# Side-chain variation in a minibinder against a Eubacteriales nucleotidyltransferase

The starting design was a helical minibinder of 63 residues, set against a helical surface of a nucleotidyltransferase from Eubacteriales.

Target sequence: MEVVNKVDFELQLKEAVDIIVKYFDPIAIYLFGSASRNELRKDSDIDLGFLTDYNAQIDEYDKFIKAQELADIFKRDVDLVHVNSASSVFKVQITYNGKLIYCSNNNKRMAFEMRTLKEYAILNEERKEIVDNIRESGTVYGRK

Starting design: SPELEKVYKKLEKKVKELEKENTPEREIAKHLYQIAKEAIETGNDDKDFIEMIEDFASEFLGL

Folding the sequences together gives this model.
Amino acid sequence: MEVVNKVDFELQLKEAVDIIVKYFDPIAIYLFGSASRNELRKDSDIDLGFLTDYNAQIDEYDKFIKAQELADIFKRDVDLVHVNSASSVFKVQITYNGKLIYCSNNNKRMAFEMRTLKEYAILNEERKEIVDNIRESGTVYGRK
Amino acid sequence: SPELEKVYKKLEKKVKELEKENTPEREIAKHLYQIAKEAIETGNDDKDFIEMIEDFASEFLGL
């Protein structure tokens, strides 16, 4: 089992943050997946998510190009996620289970995380209502 | 903020009550607790934000 050099990884991560900040002007950057749990192996992908202001528009080609540039830095594949565009469940996974590695505006970040948690909570109530209706009626139709 | 400290203490108690459960309610409580904790640590005094935490805790956790 090959162990990742922690000092080299921290330097690589700092370089990655600088690139993401320069090109996307994020509110926050999260490290998630195996690296966030100190489970990174030499062949593991790097999972990074960046959060932008609500009116920011992200060019998918720019994101793709920067992911390749980041992969060169880490010497491994990089999954670069625009957090704002992720599903509600994935947003919670990134923001709750991930590690915050950069933040330019704590108030905006916390507000986004709060709204994300509310979306998740509403989704869970809707799922519970659907499941309860199936159990009571034996159908997928909701009650009226 | 006294209001934020109050809801933080309620959330701490709720998380401990749910400690042995593996439910969406537990996960939501833990996440909201972490948000409140960080708001205290960073000195976030935004009244609207604190009210959002209080309202969320009341609506979804019964606090």
């Amino acid at each position: 089992m090959e162990v990742v050099n922690k000092v080299d990884f921290e330097l690589q991560l700092k370089e990655a943050v600088d690139i993401i900040v320069k090109y996307f002007d994020p509110i926050a950057i999260y490290l998630f997946g195996s690296a966030s749990r100190n489970e990174l192996r030499k062949d593991s992908d790097i999972d990074l998510g960046f959060l932008t202001d609500y009116n920011a528009q992200i060019d998918e080609y720019d994101k793709f190009i920067k992911a390749q540039e980041l992969a060169d830095i880490f010497k491994r594949d990089v999954d670069l996620v625009h957090v704002n565009s992720a599903s509600s469940v994935f947003k919670v996974q990134i923001t709750y289970n991930g590690k915050l590695i950069y933040c330019s505006n704590n108030n905006k970040r916390m507000a986004f995380e709060m709204r994300t948690l509310k979306e998740y909570a509403i989704l869970n109530e809707e799922r519970k209502e659907i499941v309860d209706n199936i159990r009571e009626s034996g159908t997928v139709y909701g009650r009226k | 903020s006294p209001e934020l400290e109050k809801v933080y203490k309620k959330l701490e108690k709720k998380v401990k009550e749910l400690e042995k459960e593996n439910t969406p309610e537990r996960e939501i409580a833990k996440h909201l607790y972490q948000i409140a904790k960080e708001a205290i640590e960073t000195g976030n005094d935004d009244k609207d934000f604190i009210e959002m935490i209080e309202d969320f805790a009341s609506e979804f956790l019964g606090l």

The binder's second helix laid Ile28, His31, Leu32 and Ile35 across a largely hydrophobic strip that included target Met114, Leu117, Tyr120 and Ala121. Its third helix added Phe49, Met52, Phe56 and Phe60, spanning target Met110 to Glu125. Around this core, binder Glu27 and Asn44 hydrogen-bonded to target Tyr120 and Asn107, respectively, and binder Glu38 formed a salt bridge with target Arg109.

All structures and binding changes described here are computational predictions, not experimental observations. Every mutation was in the binder, and each design was compared with the parent sequence, meaning the best-ranked sequence up to that point.

## Pro24Leu and Phe56Lys

Grafting Pro24Leu and Phe56Lys onto the parent sequence greatly loosened its predicted grip. Pro24 had rested against target Asn124, and Phe56 against target Met114, Leu117, Lys118 and Ala121. The variant could not be placed reliably. A lysine among hydrophobic groups, beside another lysine, was plausibly costly, but the loss of proline may also have contributed.

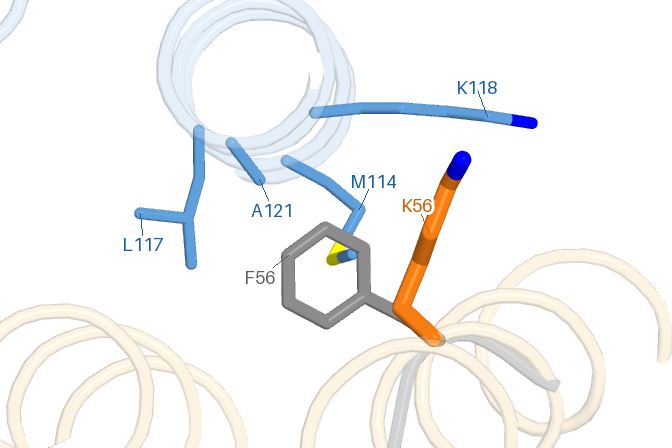
Phe56Lys, overlaid on the parent's pose, with the old side chain in gray, the new one in orange, and target Met114, Leu117, Lys118 and Ala121 in blue. In every panel, a dashed line is a polar contact in that particular model; the discussion ignores those that don't recur across predictions.

## His31Gln and Ile35Val

The modelled effect of His31Gln with Ile35Val was reduced engagement of the target. Gln31 retained the histidine's contacts with target Tyr96 and Leu117, whereas Val35 only grazed target Glu113 and Met114, which isoleucine had pressed against. This suggested that valine, one carbon smaller, was too short, although a cost from glutamine could not be excluded.

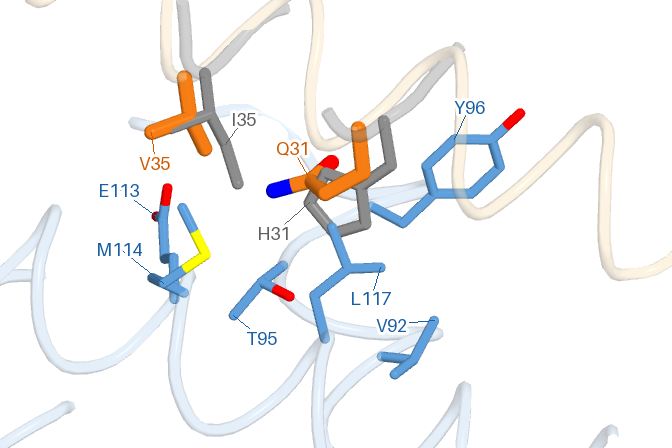
His31Gln and Ile35Val beside target Tyr96, Glu113, Met114 and Leu117.

## Ile28Asn and Leu32Tyr

In predicted binding, the variant carrying Ile28Asn and Leu32Tyr fell far below the parent sequence. The two aliphatic residues had together covered target Met114, Leu117, Tyr120 and Ala121. No dependable bound arrangement emerged for their replacements. A polar amide and a bulky phenol may each have suited this nonpolar surface poorly.

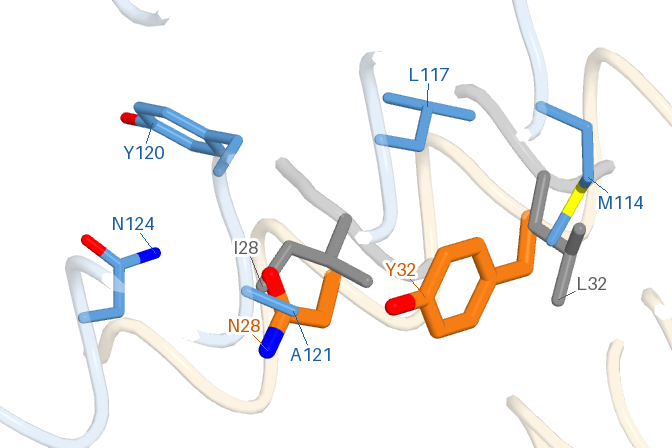
Ile28Asn and Leu32Tyr with target Met114, Leu117, Tyr120 and Ala121.

## Ala39Met and Phe56Leu

Ala39Met with Phe56Leu was predicted to enhance affinity relative to the parent sequence. Ala39 had scarcely reached target Met110, and the longer, flexible methionine settled against it. Leu56 kept only target Lys118 among the phenylalanine's partners. Elsewhere, binder Lys30 gained a hydrogen bond to target Tyr96, and binder Glu38 no longer lay near the like charge of target Glu113, though Leu32 and Ile35 lost some packing. Neither mutation could be credited alone, and both were carried forward.

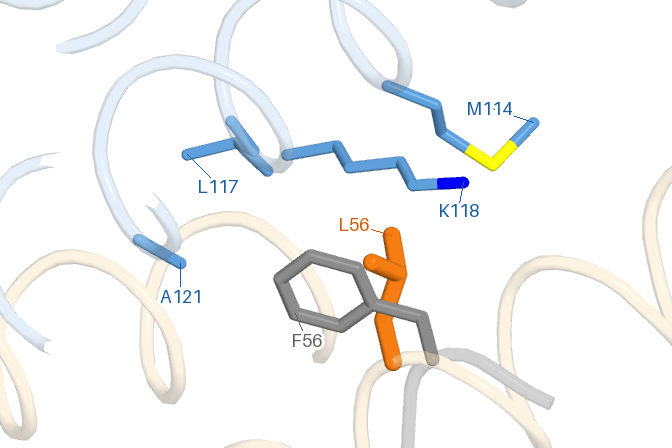
Phe56Leu among target Met114, Leu117, Lys118 and Ala121.

## Met39Tyr and Leu56Tyr

Introducing Met39Tyr and Leu56Tyr weakened the new parent's computed hold on the target. Tyr39 still met target Met110, and Tyr56 reached target Met114 as well as Lys118, but binder Phe49 lost contact with target Asn107 and Ala111. The larger rings may have gained local packing at the expense of the third helix's overall fit.

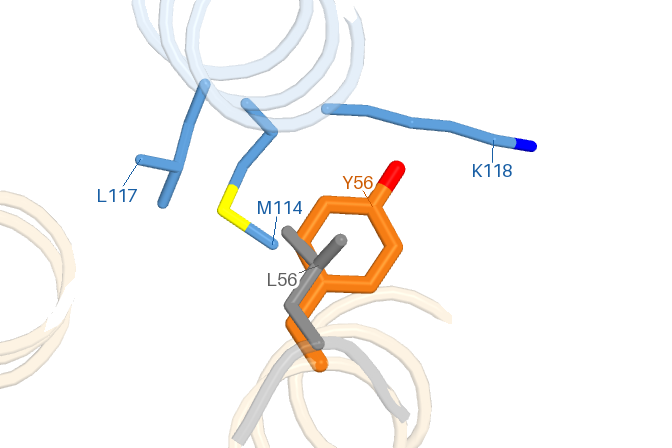
Leu56Tyr beside target Met114, Leu117 and Lys118.

## Pro24Lys

The effect of Pro24Lys was a large reduction in predicted engagement. Lysine preserved the proline's packing with target Tyr120 and Asn124 and added a hydrogen bond to the Tyr120 backbone, so the contacts did not explain the result. Proline is often favorable at the start of a helix, and its rigidity may have helped to organize the second helix.

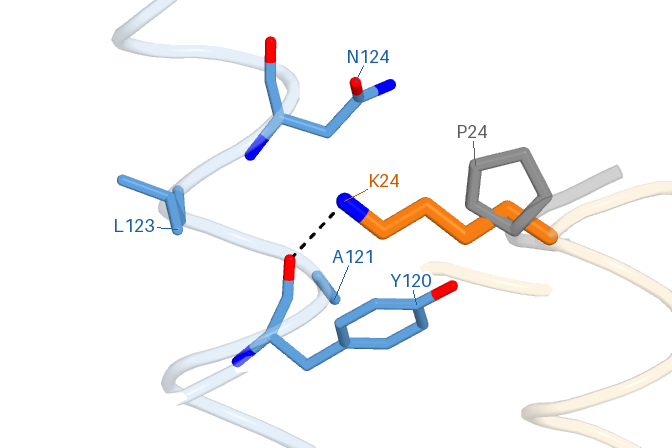
Pro24Lys near target Tyr120, Ala121, Leu123 and Asn124.

## Ile28Arg

The Ile28Arg variant's modelled binding underperformed the parent sequence by a wide margin. Isoleucine had fitted against target Tyr120 and Ala121, while arginine merely brushed target Leu117, Tyr120 and Asn124. Binder Phe60 also exchanged target Ile122 and Glu125 for Leu117. The long, charged side chain appeared unable to reproduce the nonpolar fit.

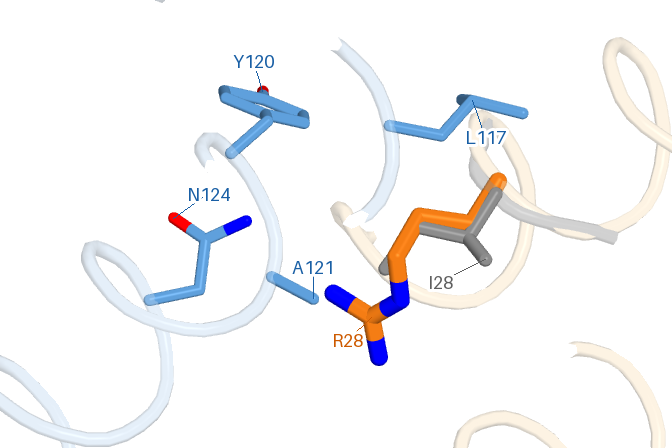
Ile28Arg with target Leu117, Tyr120, Ala121 and Asn124.

## Lys30Asp

Compared with the parent sequence, Lys30Asp was predicted to raise affinity. Both residues lay against target Tyr96 and hydrogen-bonded to it. Binder Glu27 gained contact with that tyrosine, while Met39 lost its contact with target Met110. A short carboxylate may make a better partner for the phenol than a mobile lysine, although the contacts alone did not establish this. Asp30 was carried forward.

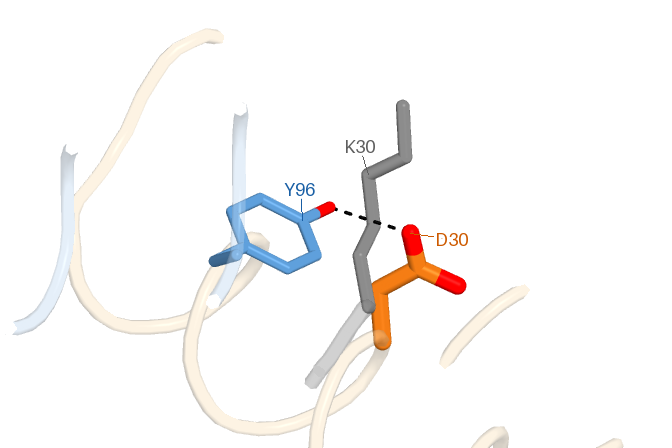
Lys30Asp next to target Tyr96.

## Asp30Pro and Ile35Val

Placing Asp30Pro and Ile35Val in the parent sequence severely loosened its predicted grip. Asp30 had bonded to target Tyr96 and Ile35 had covered target Met110 and Met114, but the variant's position on the target was uncertain. Proline has no hydrogen-bonding side chain and tends to distort a helix from within, which could have compounded the shortening at position 35.

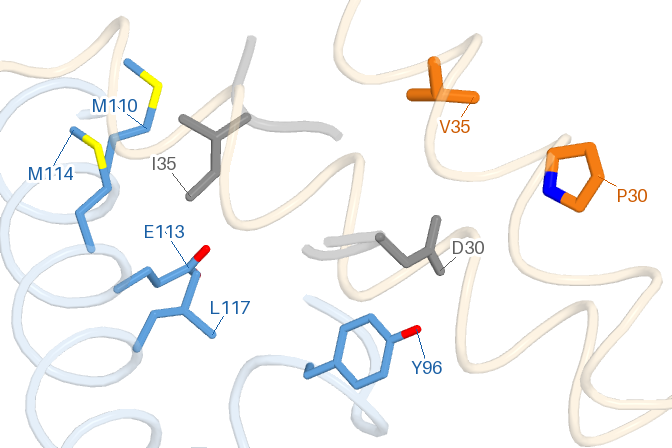
Asp30Pro and Ile35Val, overlaid on the parent's pose, with target Tyr96, Met110, Glu113 and Met114.

## Ile35Arg

With Ile35Arg, computed engagement was reduced relative to the parent sequence. Arginine formed a salt bridge with target Glu113, but gave up packing with target Met110 and approached the positive charge of target Arg109. Binder His31 also lost a hydrogen bond to Glu113. The new ion pair apparently did not repay these costs.

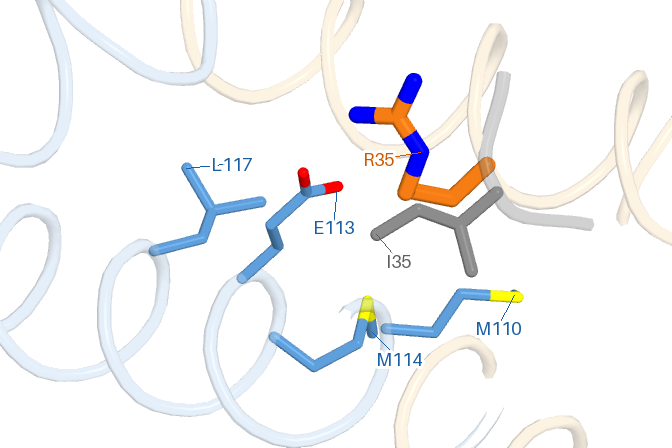
Ile35Arg among target Met110, Glu113, Met114 and Leu117.

## Ile35Val

The Ile35Val variant trailed the parent sequence in predicted binding. Valine kept target Met114 but no longer reached Met110, and binder His31 again lost its bond to target Glu113. Added packing by binder Ile28 and Met39 seemed insufficient compensation. Because the decline was smaller than with Asp30Pro included, the proline probably contributed to that earlier result.

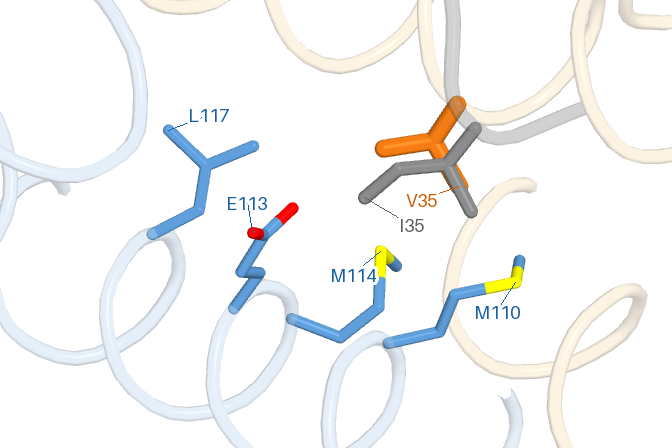
Ile35Val among target Met110, Glu113, Met114 and Leu117.

## Phe49Leu

Phe49Leu was predicted to strengthen affinity over the parent sequence. Leucine retained all of the ring's partners, target Asn107, Met110, Ala111 and Met114. In addition, binder Leu32 regained target Met114, Met39 regained target Met110, and Asp46 formed a hydrogen bond with target Asn107. The smaller side chain may have let the surrounding interface seat more closely. Leu49 joined the parent sequence.

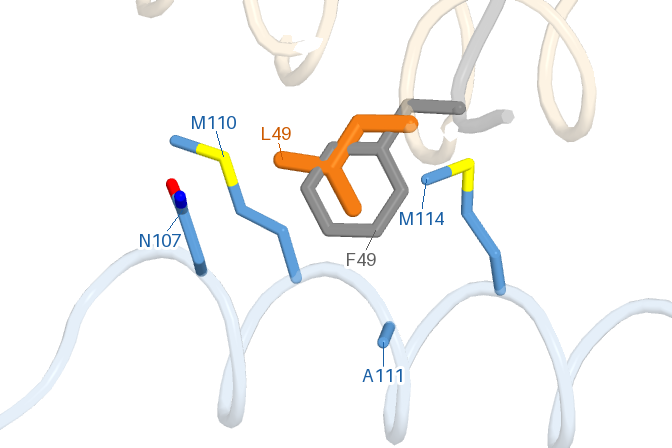
Phe49Leu with target Asn107, Met110, Ala111 and Met114.

## Ile28Met and Leu32Gln

Grafting Ile28Met and Leu32Gln onto this parent weakened its modelled hold. Met28 preserved contact with target Tyr120 and Ala121. Gln32, however, only skimmed target Leu117, where leucine had engaged both Leu117 and Met114. The polar residue at position 32 seemed the likelier cause, but it was not tested alone.

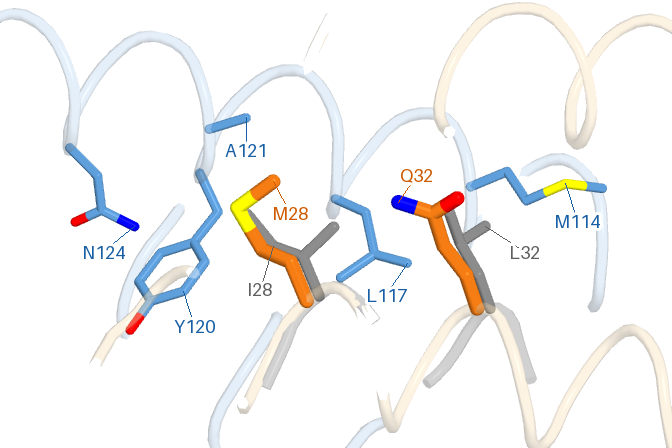
Ile28Met and Leu32Gln beside target Met114, Leu117, Tyr120 and Ala121.

## Ile35Phe

The predicted effect of Ile35Phe was poorer engagement than that of the parent sequence. The ring kept target Met110 and Met114 and extended to Tyr96 and Glu113. Farther along the helix, contacts were rearranged, and binder Pro24 and Ile28 both lost their packing with target Tyr120. The extra bulk may have displaced the helix from its preferred seat.

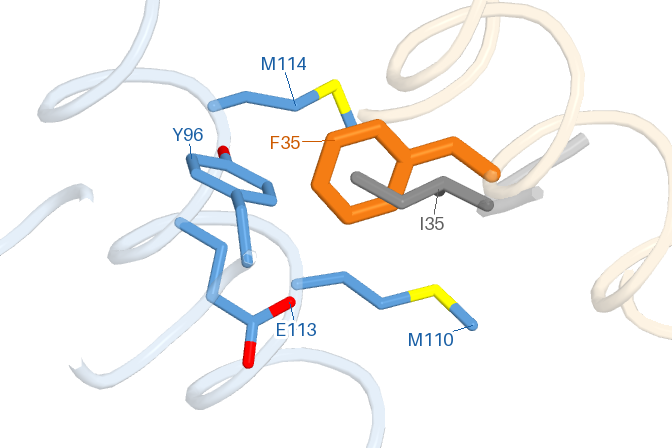
Ile35Phe with target Tyr96, Met110, Glu113 and Met114.

## Leu32Ile and Phe60Ile

The computed binding of the variant with Leu32Ile and Phe60Ile paralleled that of the parent sequence. Ile32 lost target Met114 and made only glancing contact with Leu117. Ile60 kept target Ala121 but relinquished Lys118, Ile122 and Glu125. A new salt bridge between binder Glu59 and target Lys118 may have offset the lost packing. Neither mutation was retained.

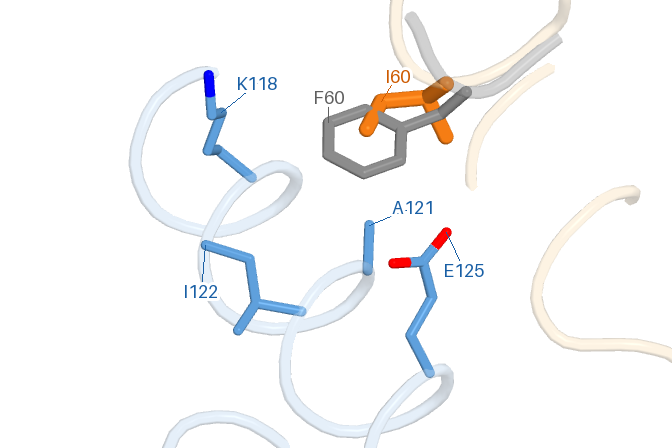
Phe60Ile near target Lys118, Ala121, Ile122 and Glu125.

## Asp46Leu

Compared with the parent sequence, Asp46Leu was expected to preserve affinity. This loop residue stayed against target Asn107 but lost its hydrogen bond. Such bonds often compete with water and yield little net benefit, which could account for the tolerance. The parent kept Asp46.

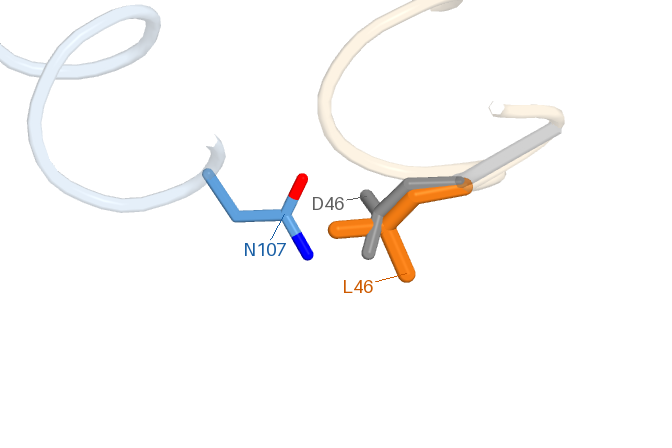
Asp46Leu next to target Asn107.

## Met52Tyr

Introducing Met52Tyr left the predicted grip essentially unchanged. Methionine had touched target Ala111 and Met114, whereas tyrosine met only Met114, which in turn lost contact with binder Ile35. The broad ring may have compensated by covering Met114 itself. The mutation was not carried forward.

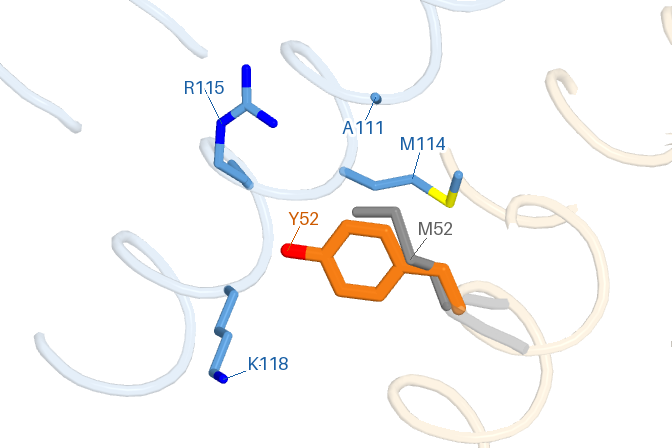
Met52Tyr with target Ala111, Met114, Arg115 and Lys118.

## Leu56Ile

With Leu56Ile, modelled engagement was comparable to that of the parent sequence. Isoleucine kept the leucine's contact with target Met114 and lost the one with Lys118. Moderate size and nonpolar character seemed to matter more here than the position of the branch. Leu56 remained.

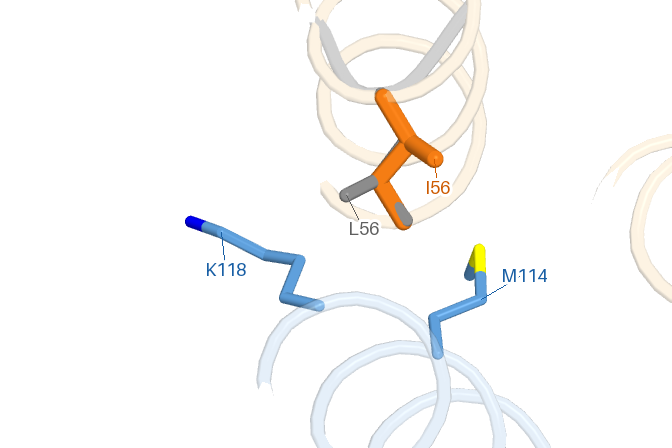
Leu56Ile beside target Met114 and Lys118.

## The resulting design and the target's preferences

The best-ranked design combined Lys30Asp, Ala39Met, Phe49Leu and Phe56Leu, and its predicted binding was far better than that of the starting design.

Final sequence: SPELEKVYKKLEKKVKELEKENTPEREIADHLYQIAKEMIETGNDDKDLIEMIEDLASEFLGL

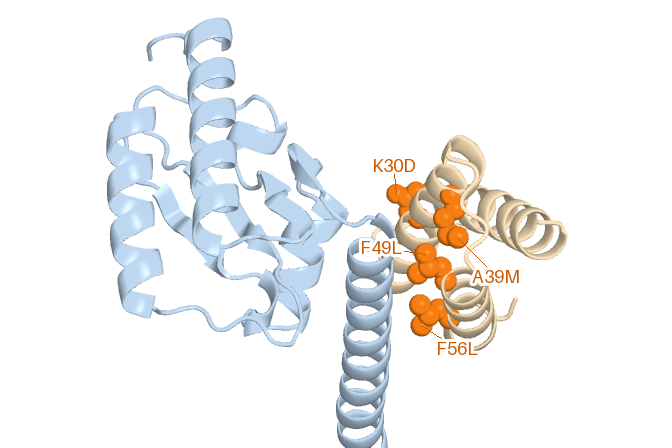
The whole final complex, with the target in pale blue, the binder in pale orange, and the side chains that differ from the start as orange spheres.

The predictions favored a mainly aliphatic face laid along the target's hydrophobic strip from Met110 to Ala121. On the binder's second helix, this meant Ile28 against target Tyr120 and Ala121, Leu32 against Met114 and Leu117, and Ile35 against Met110 and Met114. Position 35 was particularly selective, since smaller, aromatic and positively charged replacements all ranked lower. On the third helix, leucine was preferred to phenylalanine at 49. Leucine and isoleucine served about equally at 56, although the advantage of Leu56 appeared only together with Met39.

Beside this core, the predictions favored proline at binder position 24, near target Tyr120 and Asn124, and aspartate over lysine at 30, facing target Tyr96. Positions 46 and 52 tolerated the replacements tried, as did 32 and 60 when both became isoleucine. The changes to avoid, on these predictions, were positive charges at 24, 28 or 35 and, on the weaker evidence of paired mutations, polar residues in the core, proline at 30, and tyrosines at 39 and 56. Side chains that let both helices sit well were generally favored over those that simply added a local contact.